Redesigning a nanobody against a BrnT family toxin

An aspartate ringed by its partner's arginines is the most distinctive residue at this site on the target, a BrnT family toxin from Rhodobacterales. That partner is a 120-residue nanobody. All structures and outcomes here are computed, so each verdict reflects a modelled interface and not a laboratory measurement.

Target sequence: MRFSWDEAKREAVLAKHGIDFVDILPMFAGRLLVIPSHRDEPRWLAIGMVDGLEYAVVFTRRGDELRLISARRAKRNERRHYHAHEP

Starting nanobody: DVQLVESGGGLVQAGGSLGLSCAASGTISSINTMGWYRQAPGKQREMVATSVASGIAYYADSAKGRFTISRDNAKNTVYLQMNSLKPEDTAVYYCNYRARVSVTSREDYWGQGTQVTVSS

Co-folded model of the target and the binder:
């Protein structure tokens, strides 16, 4: 699994949410709930866990690469949906 | 609390290859990220590649397809294989060790830097 991001966006998300994209990467090694974004672009929202907490990451695909756009703590309803879809 | 020892820099012709290594010692966290940053004269330090302990890796757009990061977790050592080098890759390359306390709390340690010079 390969990742990319816009560096200015990484810095903005870090300043706003205290989350560095580098530190969220382990989320993608575990179970994810992936849903489409509401935008016209092919964007997705991934919900997963790091260190026992749920996070939400917006991404798009570039070939075999995931391009990270945004990251934040998952909202209460997103956390509920994540746990309701366990296999 | 963490010491980093870098090696592998030098002078190489454009199109050539160079391997960097960095060994971490001291108080090593099981939750860590190691990586390589670089800084060219007059520019800000930029991330080149990072690897979490599980093997997930990130590459900056400028490094993709040409550079490969790898780790030996038993030796707490990270490697950067740089191929198809260009004059634009000329910089001081710094090893980074990041101990993550949480997704929102981290400590960074830096190596002394190693010069990579790519001649045209």
């Amino acid at each position: 699994m390969r990742f990319s991001w816009d560096e200015a966006k990484r810095e903005a998300v870090l300043a706003k949410h205290g989350i560095d994209f580098v530190d969220i990467l382990p989320m993608f090694a575990g179970r994810l709930l992936v849903i489409p974004s509401h935008r016209d672009e092919p964007r997705w929202l991934a919900i997963g866990m790091v260190d026992g907490l749920e996070y939400a990451v917006v991404f798009t695909r570039r070939g075999d690469e995931l391009r990270l756009i945004s990251a934040r703590r998952a909202k209460r309803n997103e956390r509920r949906h994540y746990h309701a879809h366990e296999p | 609390d963490v010491q980093l020892v870098e090696s592998g820099g030098g002078l190489v012709q454009a199109g050539g290859s160079l391997g960097l290594s960095c060994a971490a010692s001291g108080t090593i966290s099981s939750i860590n990220t190691m990586g390589w940053y670089r800084q060219a004269p007059g520019k800000q330090r930029e991330m080149v590649a990072t690897s979490v302990a599980s093997g997930i890796a990130y590459y900056a757009d400028s490094a993709k397809g040409r550079f490969t990061i790898s780790r030996d977790n038993a030796k707490n050592t990270v490697y950067l294989q740089m191929n198809s080098l260009k004059p634009e890759d000329t910089a001081v390359y710094y090893c980074n060790y990041r101990a993550r306390v949480s997704v929102t709390s981290r400590e960074d340690y830096w190596g002394q830097g190693t010069q990579v010079t790519v001649s045209s």

Residues are numbered sequentially along each chain, not by an antibody scheme. The aspartate is target Asp23, which forms salt bridges with nanobody Arg98 and Arg106 while Arg100 rests against it. Also in CDR3, Val103 nestles among target Ile19, Ile24, Val50 and Tyr55. CDR2 lies against the target's first strand and the helical residues Leu25, Pro26 and Ala29.

Each step changes the current lead, initially the starting nanobody, and is compared with it. Changes always refer to nanobody residues.

Step 1. V103Y and R106G, both in CDR3, rank far lower, and the model cannot place the variant reliably. Val103 occupied a hydrophobic patch that may be too tight for tyrosine. Arg106 paired with target Asp23 and hydrogen-bonded to the backbone of target Gly18, neither of which a glycine can reproduce. Either change could be responsible.

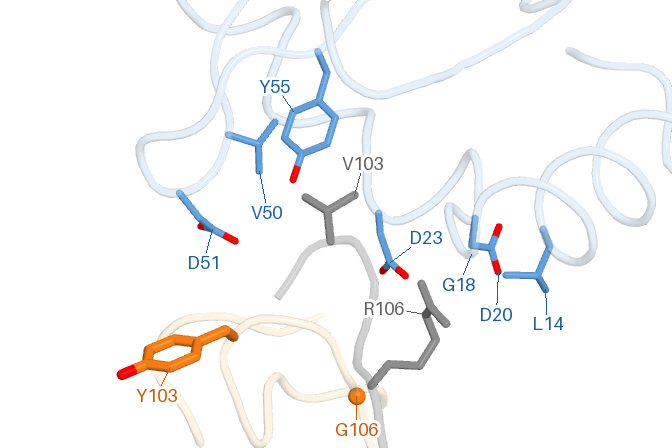
V103Y and R106G overlaid on the earlier pose near target Gly18, Asp23 and Tyr55, with old side chains gray, new ones orange and target residues blue. The close-ups each come from a single predicted structure, whose polar contacts are dashed; the description keeps to bonds found in a majority of the models.

Step 2. A53L and I56L in CDR2 are predicted to stabilize the complex greatly, and the variant becomes the current lead. Position 53 has no consistent contact before or after. Leu56 keeps isoleucine's contacts with target Phe3 and Ala29, and trades Leu25 for Met1 and Phe28. Nanobody Val52 picks up Leu25, and Ala57 forms backbone hydrogen bonds with target Met1 and Phe3, although Tyr58 loses its contact with Phe3 and its hydrogen bond to Trp5. Leucine branches farther from the backbone than isoleucine, which may let CDR2 settle along the target's strand, but the two changes share the credit.

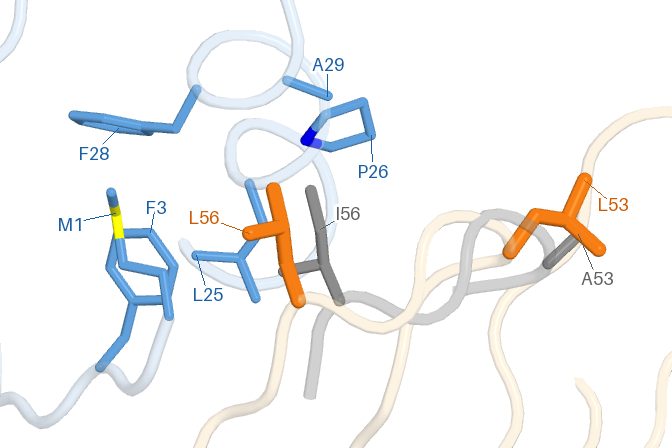
I56L and A53L with target Met1, Phe3, Leu25, Phe28 and Ala29.

Step 3. Y58F in CDR2 with V103F in CDR3 ranks far lower. Residue 58 leaves target Ser4 and Trp5 for Leu25. Phe103 touches target Leu53 and Tyr55 but gives up Ile19, Ile24 and Val50, and nanobody Thr104 loses target Gly18. The ring appears too large for valine's niche, though the shift at 58 may also matter.

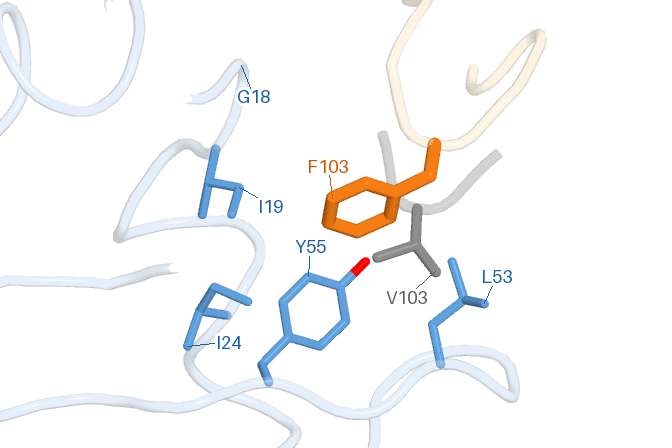
V103F with target Ile19, Ile24, Leu53 and Tyr55, the old binder overlaid on the new pose.

Step 4. Y59N in CDR2 and R106Y in CDR3 are predicted to destabilize the complex severely, leaving no trustworthy pose. Tyr59 lay against target Arg2 and made a backbone hydrogen bond with Phe3. Asparagine could keep that bond but offers less packing surface, while tyrosine at 106 cannot form the salt bridge with target Asp23.

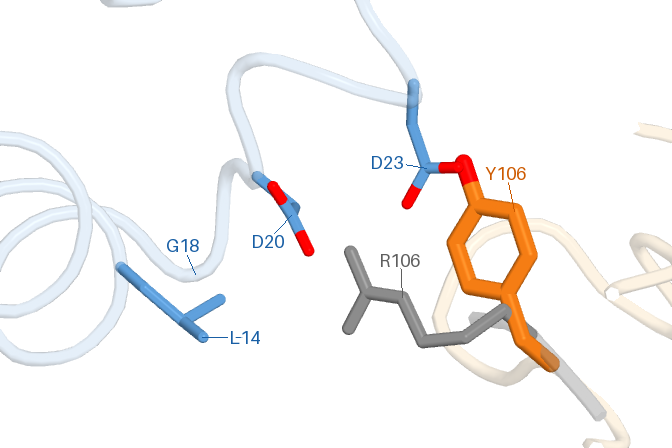
R106Y overlaid on the earlier pose beside target Leu14, Gly18, Asp20 and Asp23.

Step 5. With Y58F and T104G, the design ranks far lower and its placement is uncertain. In the current lead, Tyr58 covers target Ser4 and Trp5, and CDR3's Thr104 rests on target Gly18. Glycine removes the latter side chain and may loosen the loop. Y58F has now appeared in two poor variants, hinting that the hydroxyl matters, although its hydrogen bond to Trp5 was already gone.

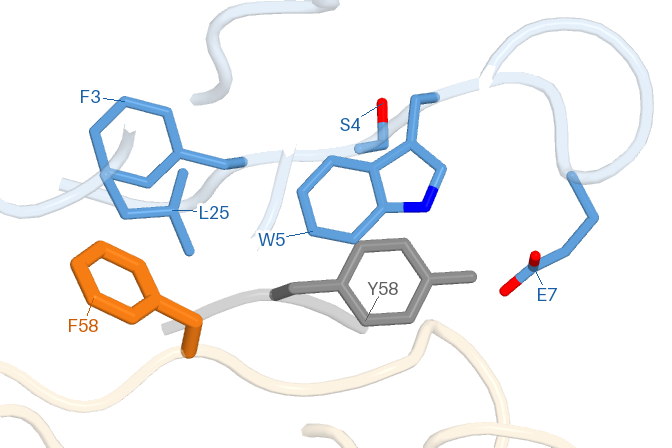
Y58F with target Phe3, Ser4, Trp5, Glu7 and Leu25.

Step 6. L56V and R100D together rank far lower, without a dependable pose. Valine has less reach than the leucine that spanned target Met1, Phe3, Phe28 and Ala29. In CDR3, Arg100 lay against target Asp23 and formed a salt bridge with Asp51, so an aspartate there would probably be repelled by both.

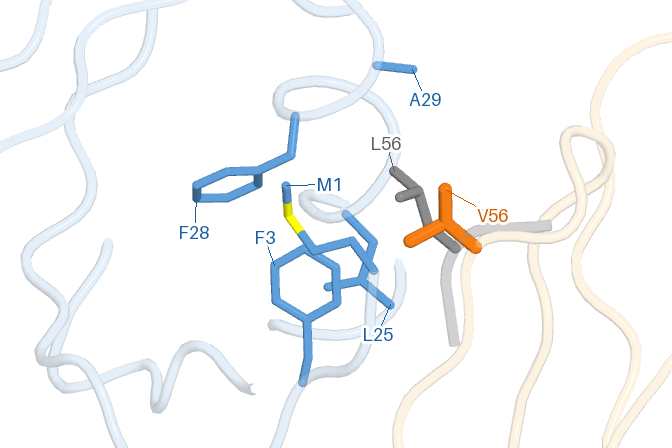
L56V overlaid on the earlier pose among target Met1, Phe3, Phe28 and Ala29.

Step 7. Combining I31V in CDR1 with R106I is predicted to destabilize the complex strongly, and no convincing arrangement emerges. Ile31 only grazed target Asp51, so shortening it seems a small matter. The likelier cause is exchanging Arg106, a charged partner of target Asp23, for a hydrocarbon side chain.

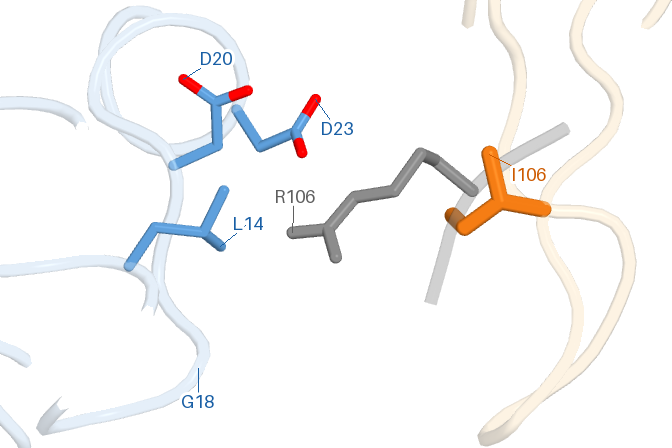
R106I overlaid on the earlier pose near target Gly18, Asp20 and Asp23.

Step 8. Y59R with R100Y ranks far lower, and the model cannot settle on a pose. Arginine at 59 would bring a positive charge next to target Arg2, where tyrosine packed. Tyrosine at 100 removes the charge that paired with target Asp51. Both plausibly spoil the electrostatic match.

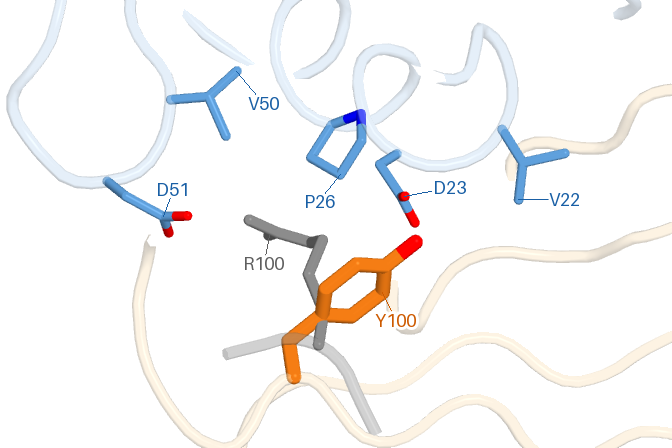
R100Y overlaid on the earlier pose near target Asp23, Pro26 and Asp51.

Step 9. L56I and T104L rank lower. Ile56 returns to target Phe3, Leu25 and Ala29, and nanobody Tyr58 regains its original contacts, while Val52 loses target Leu25 and Ala57 loses its backbone bonds to Met1 and Phe3. Leu104 adds target Ile19 to Gly18, and Arg100 gains a salt bridge with target Asp23, yet the net effect is unfavorable. Because nanobody Leu53 is still present, this reversal suggests that position 56 governs how CDR2 meets the strand.

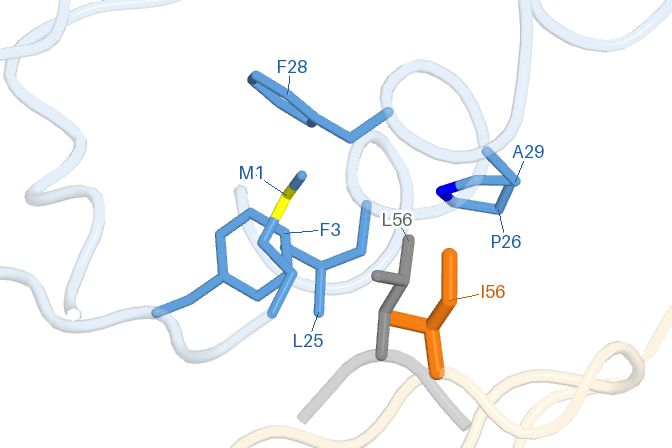
L56I with target Met1, Phe3, Leu25, Phe28 and Ala29.

Step 10. T33A in CDR1 and T104F in CDR3 rank higher, making this variant the current lead. Ala33 only brushes target Val22, against which threonine packed. Phe104 covers target Ile19 as well as Gly18, and Arg100 adds a salt bridge with target Asp23. A broad ring plausibly suits this loop surface, though its effect cannot be separated from that of T33A.

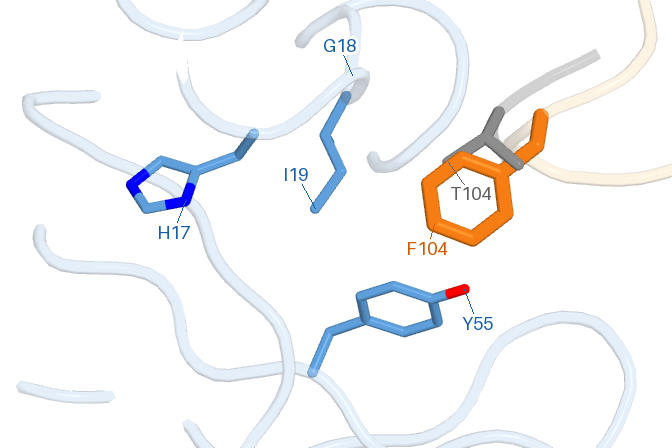
T104F with target His17, Gly18, Ile19 and Tyr55.

Step 11. V52T and A57I, both in CDR2, are predicted to destabilize the complex sharply, and the pose becomes unreliable. Val52 sat on target Leu25 and Pro26; threonine has a similar shape but would put a hydroxyl against that nonpolar surface. Ala57 bonded to target Met1 and Phe3 through its backbone, which isoleucine could in principle also do.

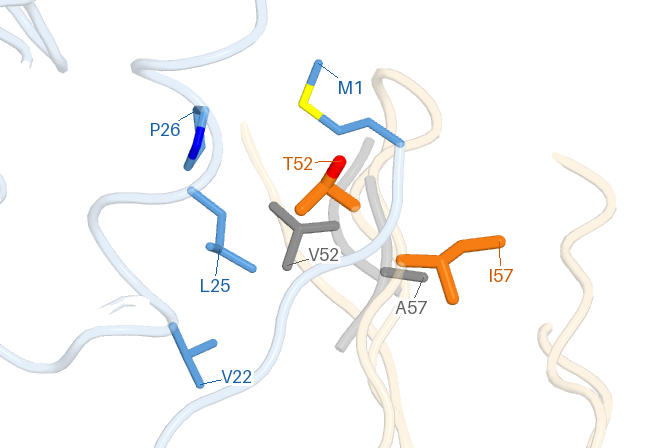
V52T and A57I with target Met1, Val22, Leu25 and Pro26.

Step 12. The pairing of Y58L and R100Y ranks far lower and yields no credible pose. Leucine lacks the flat ring that lay over target Ser4 and Trp5. Arg100 bridged target Asp23 and Asp51 in the current lead, and a neutral tyrosine cannot balance their charges.

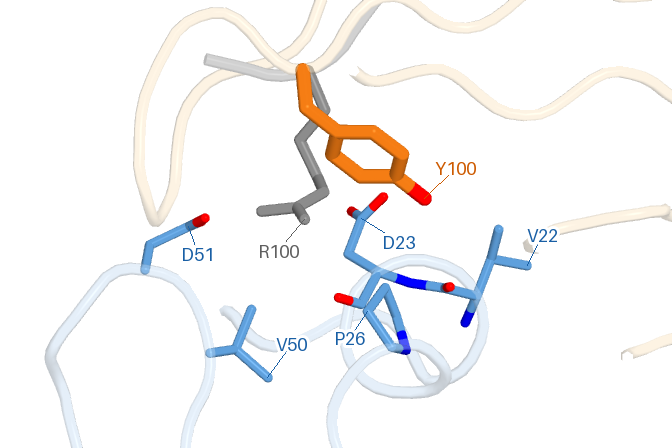
R100Y overlaid on the earlier pose beside target Asp23, Val50 and Asp51.

Step 13. S54G and A57I in CDR2 leave the ranking essentially unchanged, so neither is kept. Position 54 has no regular contact in either form, and Ile57 preserves the backbone bonds to target Met1 and Phe3. Nanobody Leu56 gains target Leu25, while framework Lys64 comes near the like charge of target Arg67. Isoleucine is tolerated here, which points to V52T as the likelier problem in step 11.

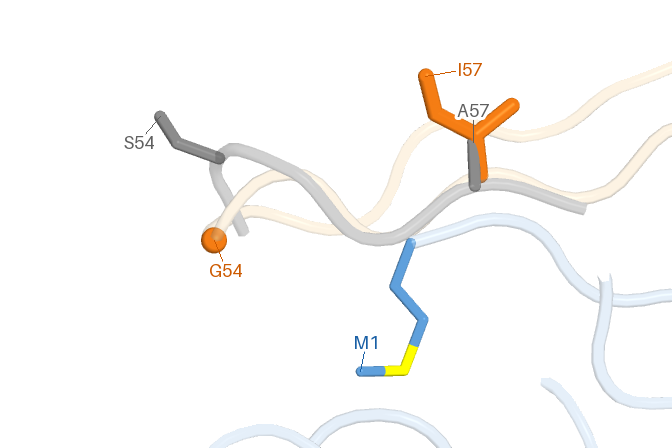
A57I and S54G with target Met1.

Step 14. V52G with R106K ranks far lower, with no well-defined pose. Glycine strips away the side chain that met target Leu25 and Pro26. Lysine keeps a positive charge for target Asp23 but lacks arginine's reach and forked hydrogen-bonding group. Since V52G alone might explain the drop, lysine's suitability remains open.

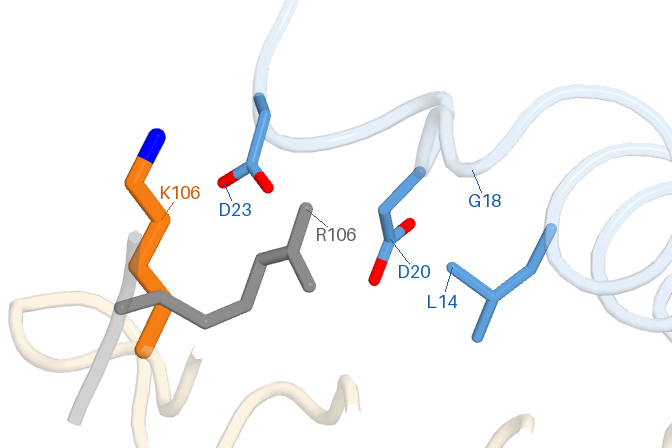
R106K with target Leu14, Gly18, Asp20 and Asp23.

Step 15. L56I and F104T are predicted to destabilize the complex greatly, and the nanobody has no clear placement. Both restore starting residues. Leu56 was touching target Met1, Phe3 and Ala29, and Phe104 covered target Gly18 and Ile19. The result supports keeping this pair without showing which matters more.

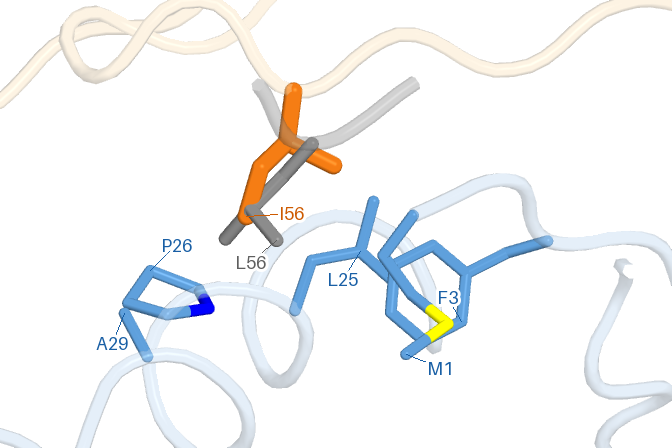
L56I with target Met1, Phe3, Leu25, Pro26 and Ala29.

Step 16. Y59L and F104Y rank about level with the current lead, which stays in place. Leu59 loses the packing on target Arg2 but retains the backbone bond to Phe3. Tyr104 keeps target Gly18 and Ile19 and adds Tyr55, while Arg100 loses its salt bridge with target Asp23. Both changes seem tolerated, although a gain could be masking a loss.

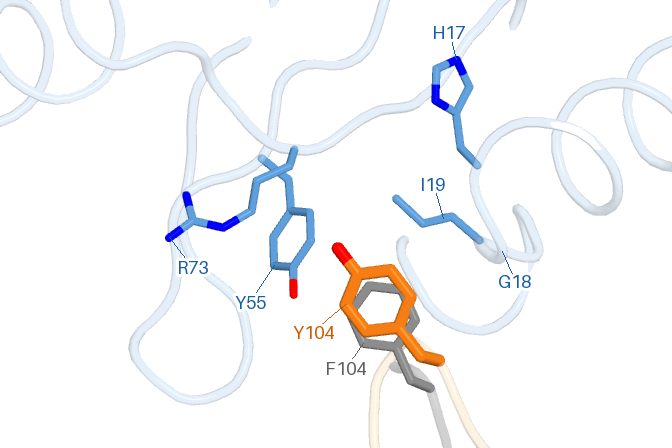
F104Y with target Gly18, Ile19, Tyr55 and Arg73.

Step 17. Y58K and R100M rank far lower, and the model offers no firm pose. A flexible, charged lysine replaces the ring on target Ser4 and Trp5. Methionine keeps much of arginine's length but has no charge for target Asp23 and Asp51. Either substitution could account for the decline.

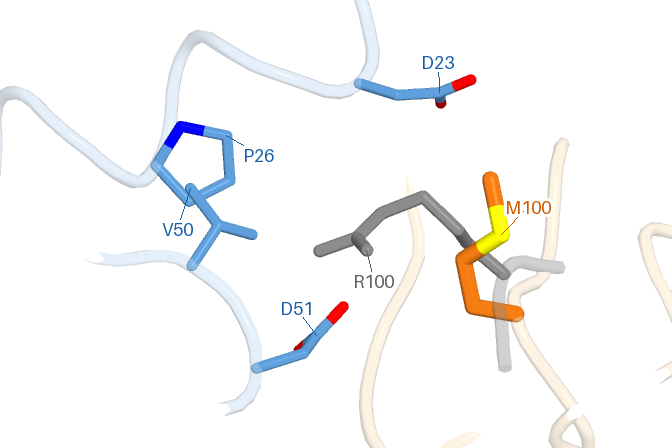
R100M overlaid on the earlier pose near target Asp23, Val50 and Asp51.

Step 18. I31S in CDR1 with A57I is predicted to stabilize the complex, and the variant takes over as the current lead. Ser31 gives up a marginal contact with target Asp51, and Ile57 keeps the backbone bonds to target Met1 and Phe3. Leu56 gains target Leu25 and Phe104 gains target Tyr55, although Arg100 loses its salt bridge with Asp23 and Lys64 approaches target Arg67. A57I brought no benefit alongside S54G, so I31S may contribute, but the contacts do not clearly explain how.

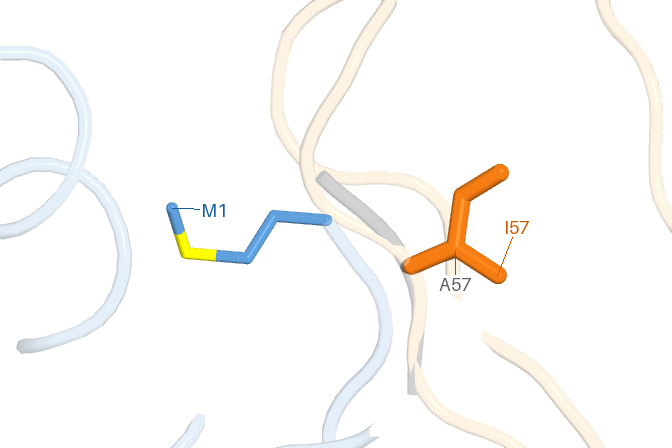
A57I with target Met1.

Step 19. S102Y and F104I, both in CDR3, rank far lower, and the nanobody docks differently. Ser102 skimmed target Asp23 and Asp51, whereas Tyr102 meets target Arg31, Leu33 and His85. Residue 104 leaves target Gly18, Ile19, Tyr55 and Arg73 for target Leu32 and Phe59. Crowding at 102 or loss of the ring at 104 may disfavor the original pose.

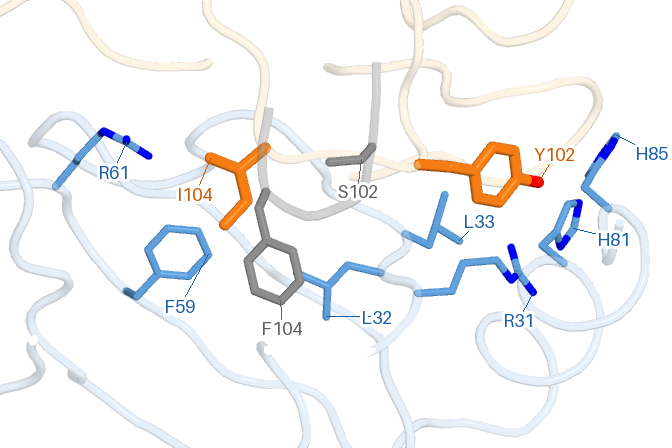
F104I and S102Y with target Arg31, Leu32, Leu33, Phe59 and His85, the old binder overlaid on the new pose.

The best design overall comes from step 18 and carries I31S, T33A, A53L, I56L, A57I and T104F. It ranks far higher than the starting nanobody, and its interface is predicted with confidence.

Final nanobody: DVQLVESGGGLVQAGGSLGLSCAASGTISSSNAMGWYRQAPGKQREMVATSVLSGLIYYADSAKGRFTISRDNAKNTVYLQMNSLKPEDTAVYYCNYRARVSVFSREDYWGQGTQVTVSS

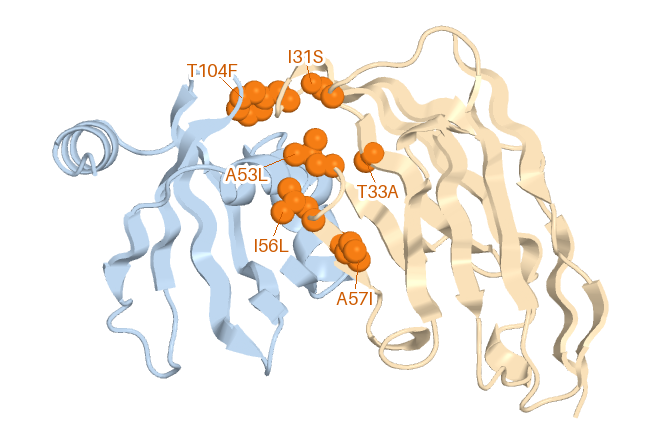
The whole final complex, with the target pale blue, the nanobody pale orange and side chains that differ from the start as orange spheres.

What does this target want from a binder? Changes came in pairs, so individual preferences are inferences. At the acidic patch, the predictions favor arginines: nanobody Arg98 for target Asp20 and Asp23, Arg100 for Asp51, and Arg106 for Asp23. Position 98 was never varied, but every variant replacing Arg100 or Arg106 ranks far lower. Nearby, they favor a compact valine at 103 among target Ile19, Ile24, Val50 and Tyr55, and an aromatic ring at 104 over target Gly18 and Ile19.

In CDR2, the predictions favor nonpolar Val52 on target Leu25 and Pro26, leucine at 56 against target Phe3 and Leu25, and Tyr58 over target Ser4 and Trp5. The backbones of nanobody Gly55 and Ile57 hydrogen-bond to the target's first strand, with alanine or isoleucine both workable at 57. The unaltered framework adds Met47 against target Trp5, Arg10 and Val22, and salt bridges from Asp61 to target Arg67 and from Lys64 to target Glu65.

On this computed evidence, avoid removing positive charge near the target's aspartates, placing bulky rings at nanobody positions 102 or 103, making 52 polar or tiny, using isoleucine or valine at 56, and replacing Tyr58.